# Editing a nanobody against a Skermanella hydrogenase expression/formation protein

Target, the hydrogenase expression/formation protein from Skermanella: MANPVIERLIGIEGCPVVTAENVDEFLALDGMVVLFFTGDPRQRPESNDVAVVLREMSSVFPGQIRVGIVDQAAEESLKPRFGVLVVPTLVYLRQGKFVGLIPRIQDWQVYIEKTRGFLAAA

Starting binder, a 120-residue nanobody (VHH): QVQLVESGGGMVQPGGSLRLSCAASGFTVSSFFMSWVRRAPGKGPEWVSDIDAGSGRTYYADSVKGRFTISRDNAKNTLYLQMNSLKPEDTALYYCVKYSDNPPENPISWGQGTQVTVSS

A model of the two together, with the target as the first chain:
Amino acid sequence: MANPVIERLIGIEGCPVVTAENVDEFLALDGMVVLFFTGDPRQRPESNDVAVVLREMSSVFPGQIRVGIVDQAAEESLKPRFGVLVVPTLVYLRQGKFVGLIPRIQDWQVYIEKTRGFLAAA
Amino acid sequence: QVQLVESGGGMVQPGGSLRLSCAASGFTVSSFFMSWVRRAPGKGPEWVSDIDAGSGRTYYADSVKGRFTISRDNAKNTLYLQMNSLKPEDTALYYCVKYSDNPPENPISWGQGTQVTVSS
């Protein structure tokens, strides 16, 4: 059963679903891209909290990041490629290069500070 | 060519302290996103702490915040984890981890791990 906030990211906010078939196209987008590895939201309620954070981050960083939701069927195959050890995790990349990640749910300030740092480093 | 060698683990009583070291070769520690990750018996890997490339800004899992401190010594090319107020649930094999800046090649380089055991 999907998480309602994650469903709204896809259906209302227009975040693409990233699969093993389209991941390279997603990584080729200009600017900073963010892969959201959710795990099973029914077993990991903190994935809902990360989804809420992502919705709010669009206000803080307008046009500066593009979020893709990793399809649950693709997670196990994509996790090793992107160094994902725990879920939920946000992975930041630019032009196909790893920039950084934010594992698990963190305080709001951590998301803001890490995202600013990743944008500045890239 | 990349090499990560952890040391400093051991057996300690609850409330005790340990300092883990990760001697790096084949790359410059300050140029890469680095982490400490642990694996407790019967559990999957658990993220403990990060230090960002360049800036050196640090981050911690809630379970260790206030007790553990990640740092690095650029002159010695070494990453550290200072662990204070240790608890039995901190018992694990602790790994130093370097993230690749060029996936999909080996995205993560792991050390061999150093065992931390906290028991009374």

The site on the target comprised strand residues K97 to L101 and P103, helical residues P80, R81, V110, E113, K114, G117 and F118, and loop residues G83, L85, V86, Q106 and D107. Numbering is sequential along each chain and follows no antibody scheme; residues below are the binder's unless marked as the target's.

All structures and binding changes were computed predictions, not laboratory measurements. Each step was made on, and compared with, the best design so far, called the baseline.

## Step 1: S100D

S100D put an acid in CDR3, where the serine only grazed target F98. The predicted effect on binding was strongly detrimental, and the edit was dropped. The variant could not be placed confidently on the target, and the serine's faint contact did not explain the loss.

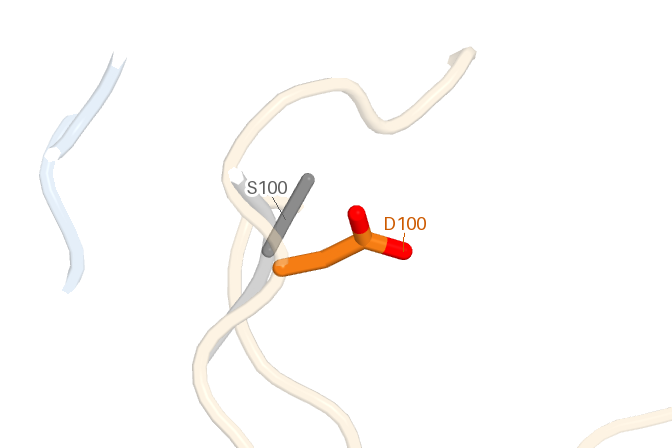
S100D overlaid on the baseline pose, with the old side chain gray and the new one orange; target residues, blue elsewhere, are too distant to appear. Each close-up shows one of several predicted models, with close polar atoms joined by dashes; the description keeps to bonds found in a majority of the models.

## Step 2: D101L/P104G

D101L/P104G changed two CDR3 residues: D101 brushed target K97 and F98, and P104 rested against target R81. The predicted binding outlook was very poor, and the baseline stood. No reliable pose emerged. Glycine may have loosened a loop that proline had stiffened, but neither edit was tested alone.

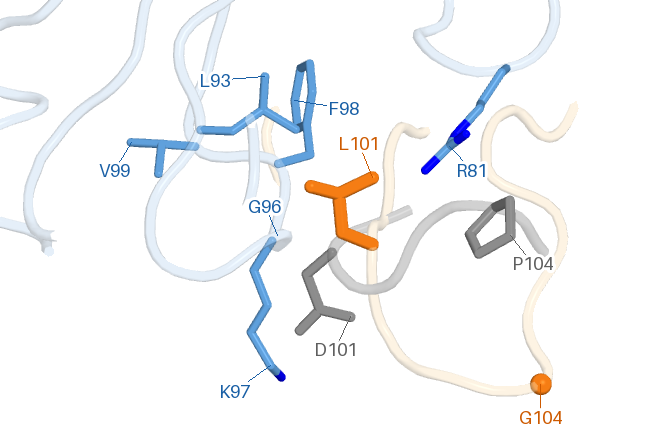
D101L/P104G overlaid on the baseline pose, near target R81, K97 and F98.

## Step 3: F33I/P103W

F33I/P103W replaced a CDR1 ring nestled among target F98, G100, L101 and F118, and a CDR3 proline touching target K97 and F98. With both applied, binding was predicted to fall sharply, so neither was kept. The complex was too uncertain to interpret. Isoleucine may have underfilled the hydrophobic patch, or tryptophan may have crowded the loop.

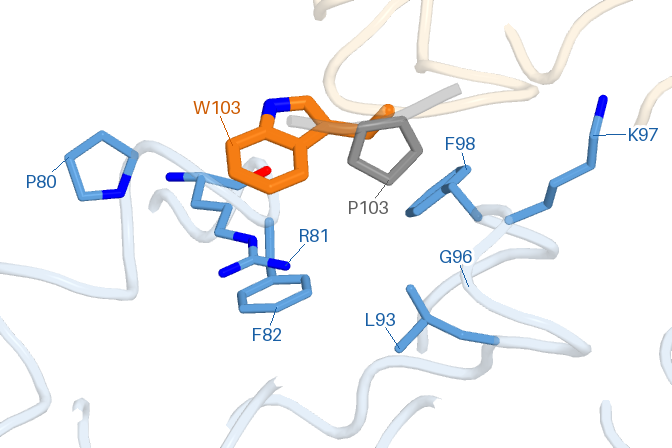
P103W overlaid on the baseline pose, near target R81, F82, K97 and F98.

## Step 4: Y99I/P104Q

Y99I/P104Q altered CDR3, where Y99 lay against target G83, F98 and L101, and P104 against target R81. The pair was predicted to impair binding severely and was discarded. No trustworthy pose remained. Losing either the broad aromatic surface or the proline's rigidity could have been responsible.

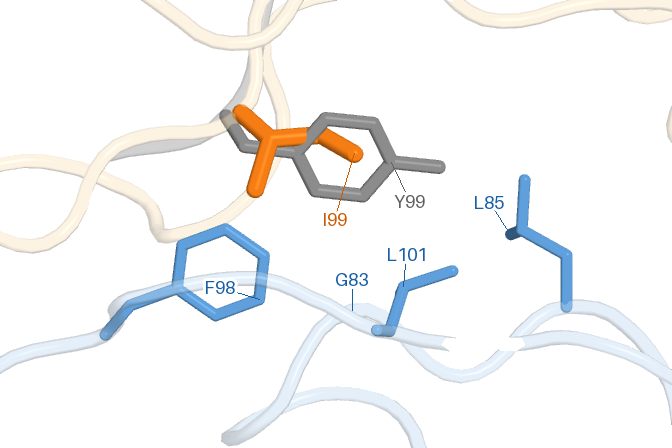
Y99I overlaid on the baseline pose, with target G83, L85, F98 and L101.

## Step 5: D52T

D52T removed a CDR2 charge that lightly touched target K114 and F118. Its computed effect on binding was highly unfavorable, and the baseline was unchanged. The variant had no dependable placement. Threonine, short and branched, perhaps gave up attraction to the lysine without reaching the nonpolar surface nearby.

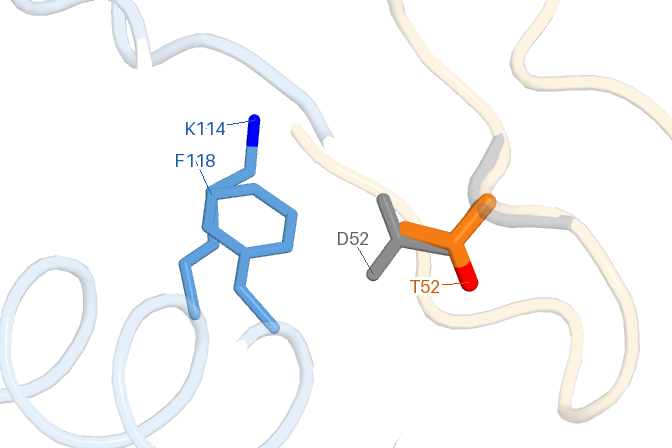
D52T overlaid on the baseline pose, with target K114 and F118.

## Step 6: R57S

R57S shortened a CDR2 arginine that lay against target E113 and formed a salt bridge with it. The predicted binding outlook was positive, and R57S entered the baseline.

S57 made no persistent target contact. Elsewhere, D52 settled against target F118, while P104 left target R81. Exposed salt bridges often contribute little once desolvation and lost flexibility are paid for, and the smaller residue may have let CDR2 sit more snugly.

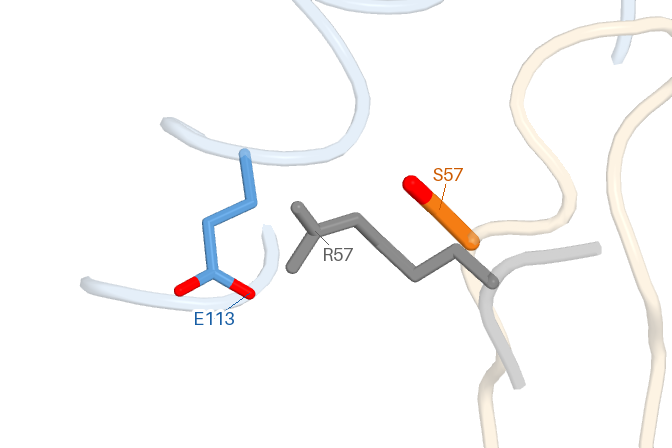
R57S beside target E113.

## Step 7: D101K

D101K reversed the charge of a CDR3 residue whose backbone was now hydrogen-bonded to that of target F98. With this edit, modelled binding stayed about flat, and the baseline kept D101. Lysine preserved the hydrogen bond, consistent with a main-chain contact that depended little on side-chain charge.

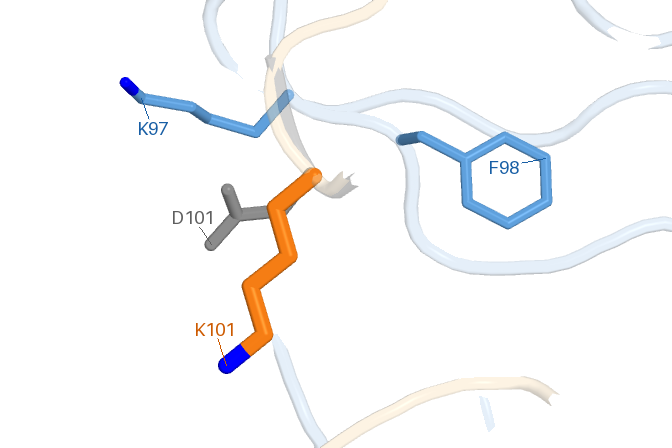
D101K beside target K97 and F98.

## Step 8: D101K/N102D

D101K/N102D repeated the charge reversal at the backbone contact with target F98 and also replaced N102, which had no stable target partner. The pair was predicted to improve binding and was carried forward.

K101 kept the backbone bond, D102 formed a salt bridge with target K97, and P104 returned to target R81. Since D101K alone had been neutral, the gain probably came from the acid at 102, although it may have depended on the neighboring lysine.

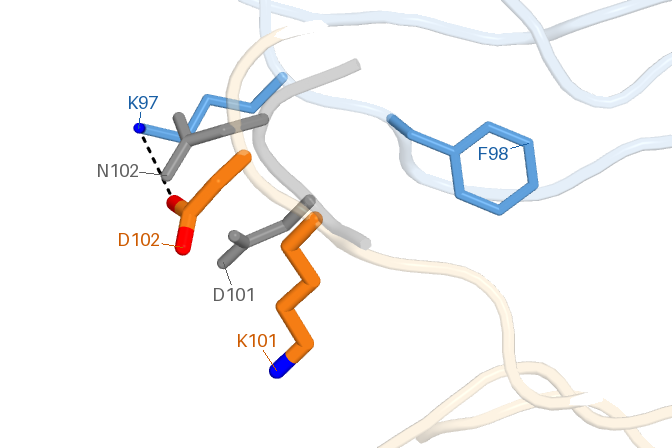
D101K/N102D beside target K97 and F98.

## Step 9: D52K

D52K replaced an aspartate that by now formed a salt bridge with target K114 and leaned on target F118. The predicted effect on binding was strongly detrimental, and D52 stayed. No credible pose was found. Repulsion between the new lysine and target K114 was a plausible cause.

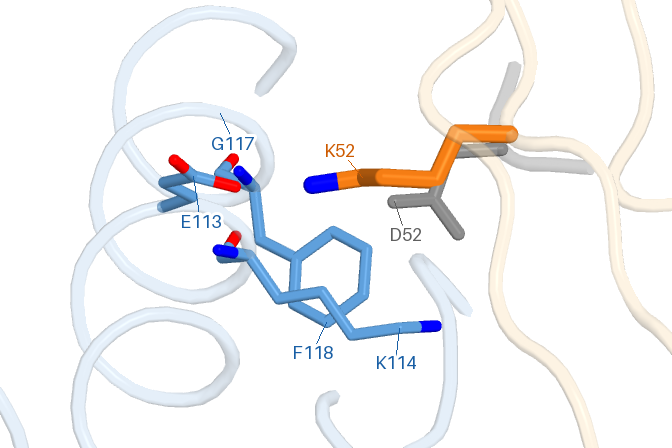
D52K overlaid on the baseline pose, with target E113, K114, G117 and F118.

## Step 10: D50E/K101I

D50E/K101I lengthened a CDR2 acid salt-bridged to target K114 and put a branched residue at the backbone bond to target F98. The computed binding outlook was strongly negative, and both edits were dropped. The binder's position became uncertain. Glutamate may have overshot the lysine, although isoleucine could also have disturbed CDR3.

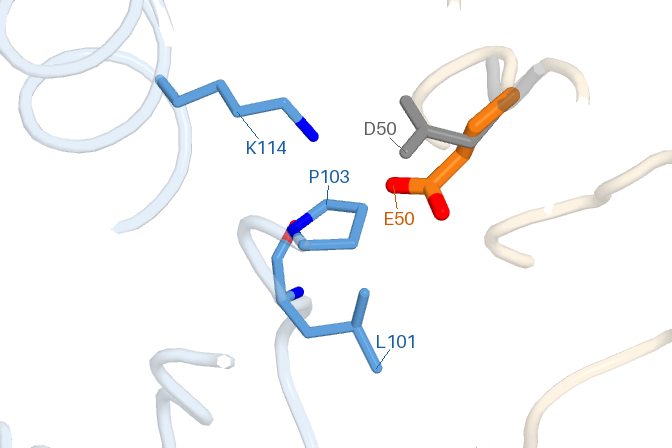
D50E overlaid on the baseline pose, with target L101, P103 and K114.

## Step 11: K101M/I108Q

K101M/I108Q changed the residue backbone-bonded to target F98 and a CDR3 isoleucine covering target G83 and L85. With the pair applied, predicted binding went down steeply, and the baseline held.

M101 retained the backbone bond, but Q108 touched only target G83, and Y99 lost its hydrogen bond to that glycine's backbone. The contacts suggested that a polar amide was a poor cover for target L85, though I108Q was not isolated.

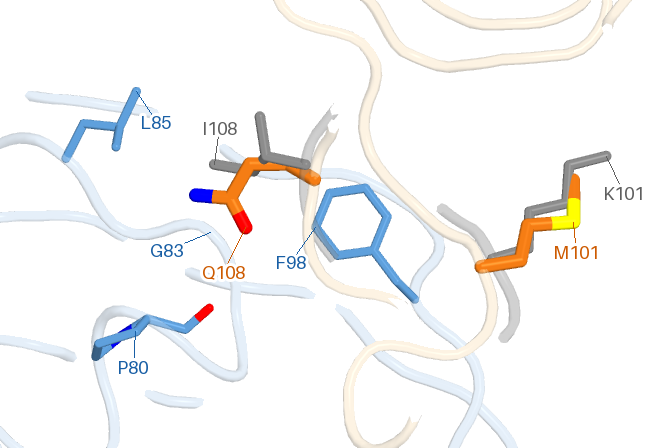
K101M/I108Q with target P80, G83, L85 and F98.

## Step 12: D52T

D52T was tried again, now on a baseline where the aspartate paired with target K114 and rested on target F118. It was predicted to weaken binding greatly and was not kept.

This time a pose was obtained: T52 had no lasting target contact, and P107 came away from target R81. Threonine apparently surrendered the aspartate's interactions and supplied nothing in their place.

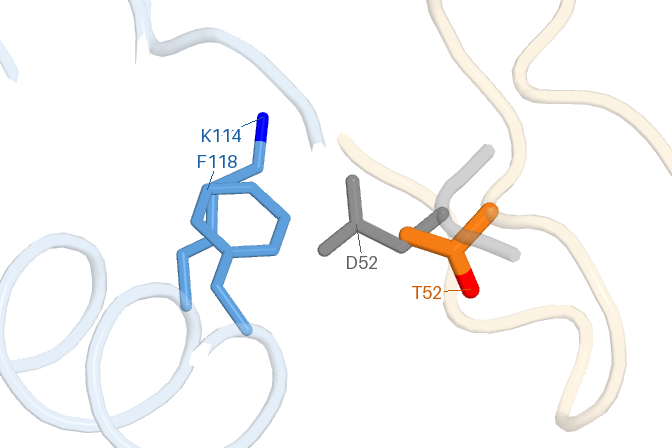
D52T with target K114 and F118.

## Step 13: Y59R/S100R

Y59R/S100R replaced a CDR2 tyrosine lying across target V110 and K114, and the serine that skimmed target F98. The modelled effect on binding was severely detrimental, and the pair was discarded. No reliable complex resulted. Arginine at 59 may have been repelled by target K114, but position 100 had also been sensitive when edited alone.

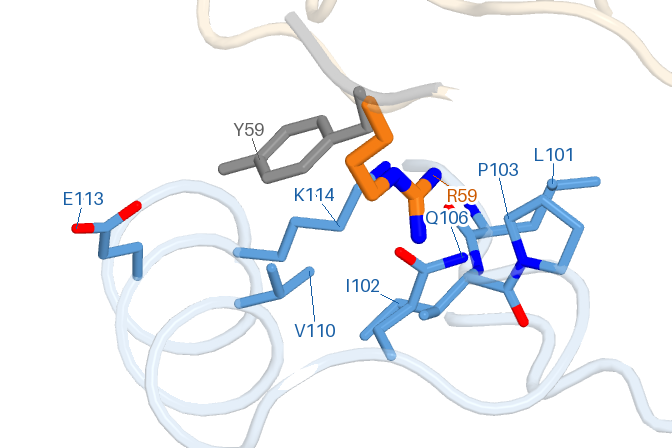
Y59R overlaid on the baseline pose, near target V110, E113 and K114.

## Step 14: D52M/N106P

D52M/N106P replaced the aspartate engaging target K114 and F118, and a CDR3 asparagine with no regular target contact. The predicted binding outlook was favorable, and both edits joined the baseline.

M52 gave up the salt bridge but lay along target K114, G117 and F118, while P106 made no consistent contact. Y99 lost its packing and hydrogen bond with target G83, and P104 left target R81. Flexible methionine may have fitted the shallow helical surface at target G117, and proline may have stiffened CDR3; their contributions were not separated.

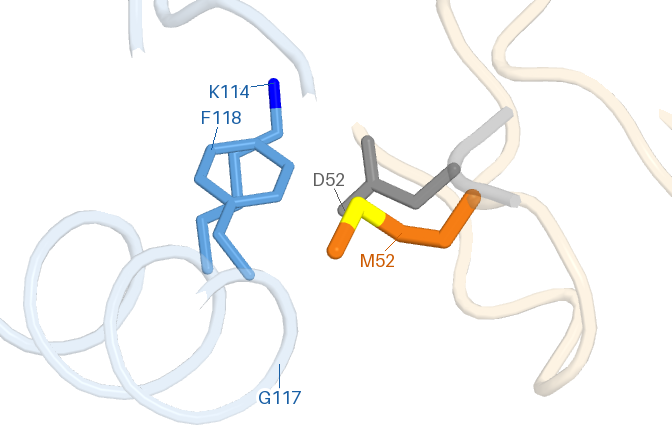
D52M with target K114, G117 and F118.

## Step 15: S57R/K101D

S57R/K101D restored two starting residues; S57 had no settled target contact, and K101 now only brushed target K97 and F98. With both reverted, binding was predicted to drop sharply, so S57 and K101 remained.

The variant could not be positioned with confidence. Arginine at 57 had already fared worse than serine, and aspartate at 101 might now have been repelled by D102. Either or both could have contributed.

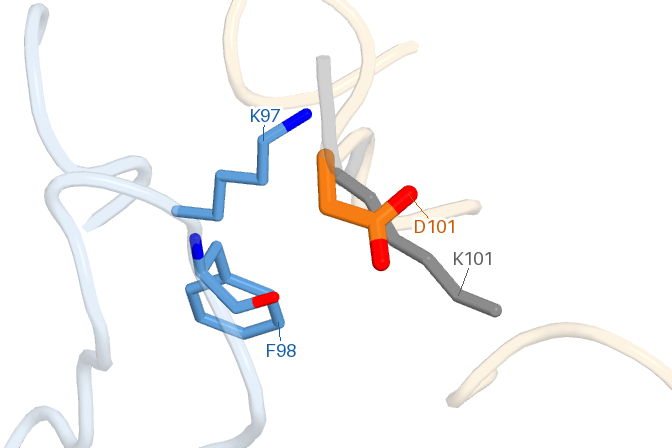
K101D overlaid on the baseline pose, with target K97 and F98.

## Step 16: Y59F

Y59F removed the hydroxyl from the ring resting on target V110 and K114. It made little difference to predicted binding, and Y59 was retained. F59 kept those contacts and also touched target E113, suggesting that the ring mattered more than its hydroxyl.

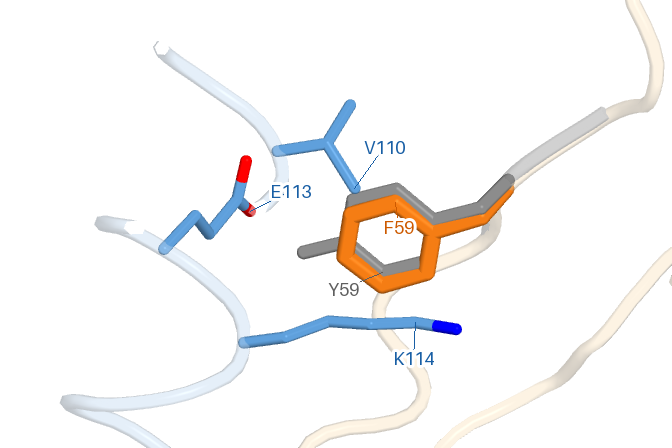
Y59F with target V110, E113 and K114.

## Step 17: M52W

M52W enlarged the side chain lying along target K114, G117 and F118. The predicted effect on binding was strongly detrimental, and methionine stayed.

W52 touched the same residues, and V97 gained contact with target L85, so the contacts did not explain the loss. The rigid indole may have fitted less comfortably than a flexible chain.

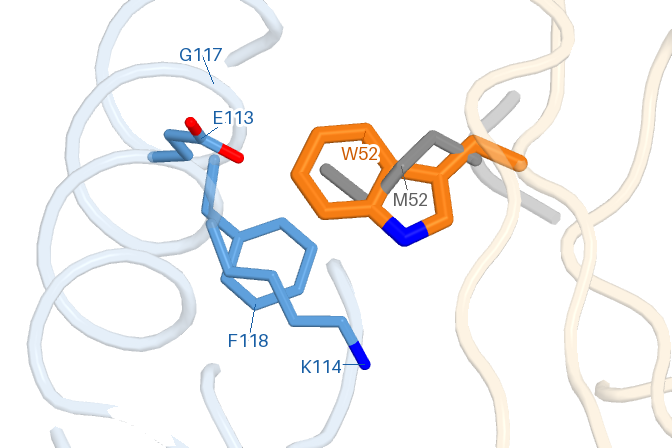
M52W with target E113, K114, G117 and F118.

## Step 18: M52E/D102Y

M52E/D102Y replaced the methionine on target K114, G117 and F118, and the aspartate salt-bridged to target K97. The computed binding outlook was negative, and neither edit was adopted.

E52 reached only target K114, and Y102 lay against target K97 without a charge pair. V37 and P45 lost contact with target L85, while V97 gained it. Reduced nonpolar coverage and the missing salt bridge were both plausible causes.

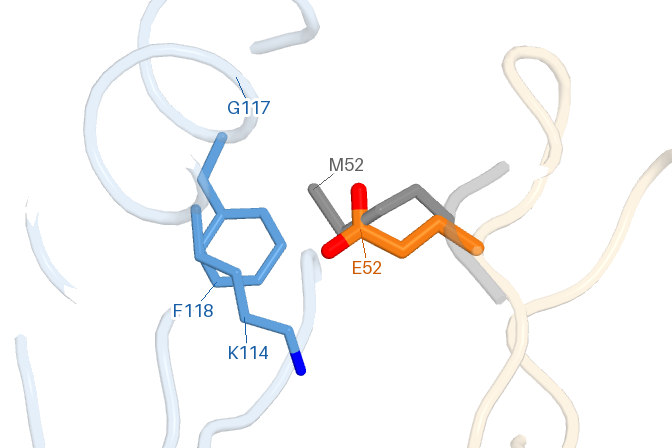
M52E with target K114, G117 and F118.

## The resulting design and the target's preferences

The best design came from step 14 and carried D52M/R57S/D101K/N102D/N106P. Its predicted binding was far better than that of the starting nanobody, and its interface was modelled with confidence.

Final sequence: QVQLVESGGGMVQPGGSLRLSCAASGFTVSSFFMSWVRRAPGKGPEWVSDIMAGSGSTYYADSVKGRFTISRDNAKNTLYLQMNSLKPEDTALYYCVKYSKDPPEPPISWGQGTQVTVSS

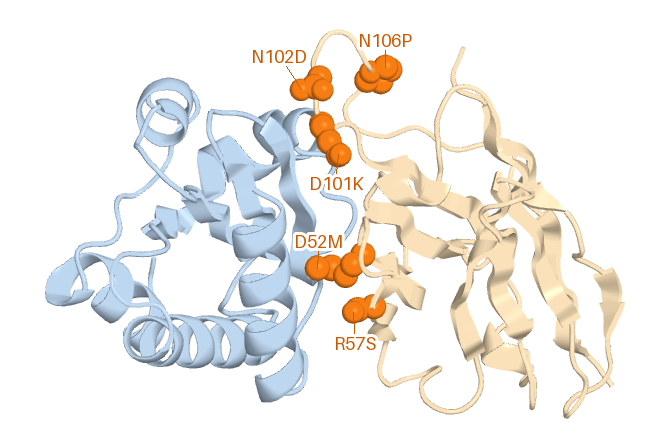
The final complex, with the target pale blue, the binder pale orange and side chains that differ from the start as orange spheres.

The predictions favored an aromatic center, with F33 and Y99 over target F98 and L101, and a ring at 59, tyrosine or phenylalanine, against target V110 and K114. Target L85 was covered by nonpolar V37, P45, I108 and W110. W47 met target P103 and Q106, P107 met target R81, and K65 formed a salt bridge with target D107. The framework positions and P107 were never edited, and 33, 99 and 108 changed only in pairs, so their individual importance remained an inference.

Around this center, the predictions favored aspartates at 50 and 102, facing target K114 and K97, and a small serine over arginine at 57. At 52, flexible, nonpolar methionine did best, in company with proline at 106. Position 101 made its contact mainly through the backbone and accepted lysine.

The changes to avoid, by these predictions, were threonine, lysine or tryptophan at 52 and aspartate at 100. Paired edits also cautioned, less directly, against removing the central rings, lengthening the acid at 50, or placing a polar residue over target L85.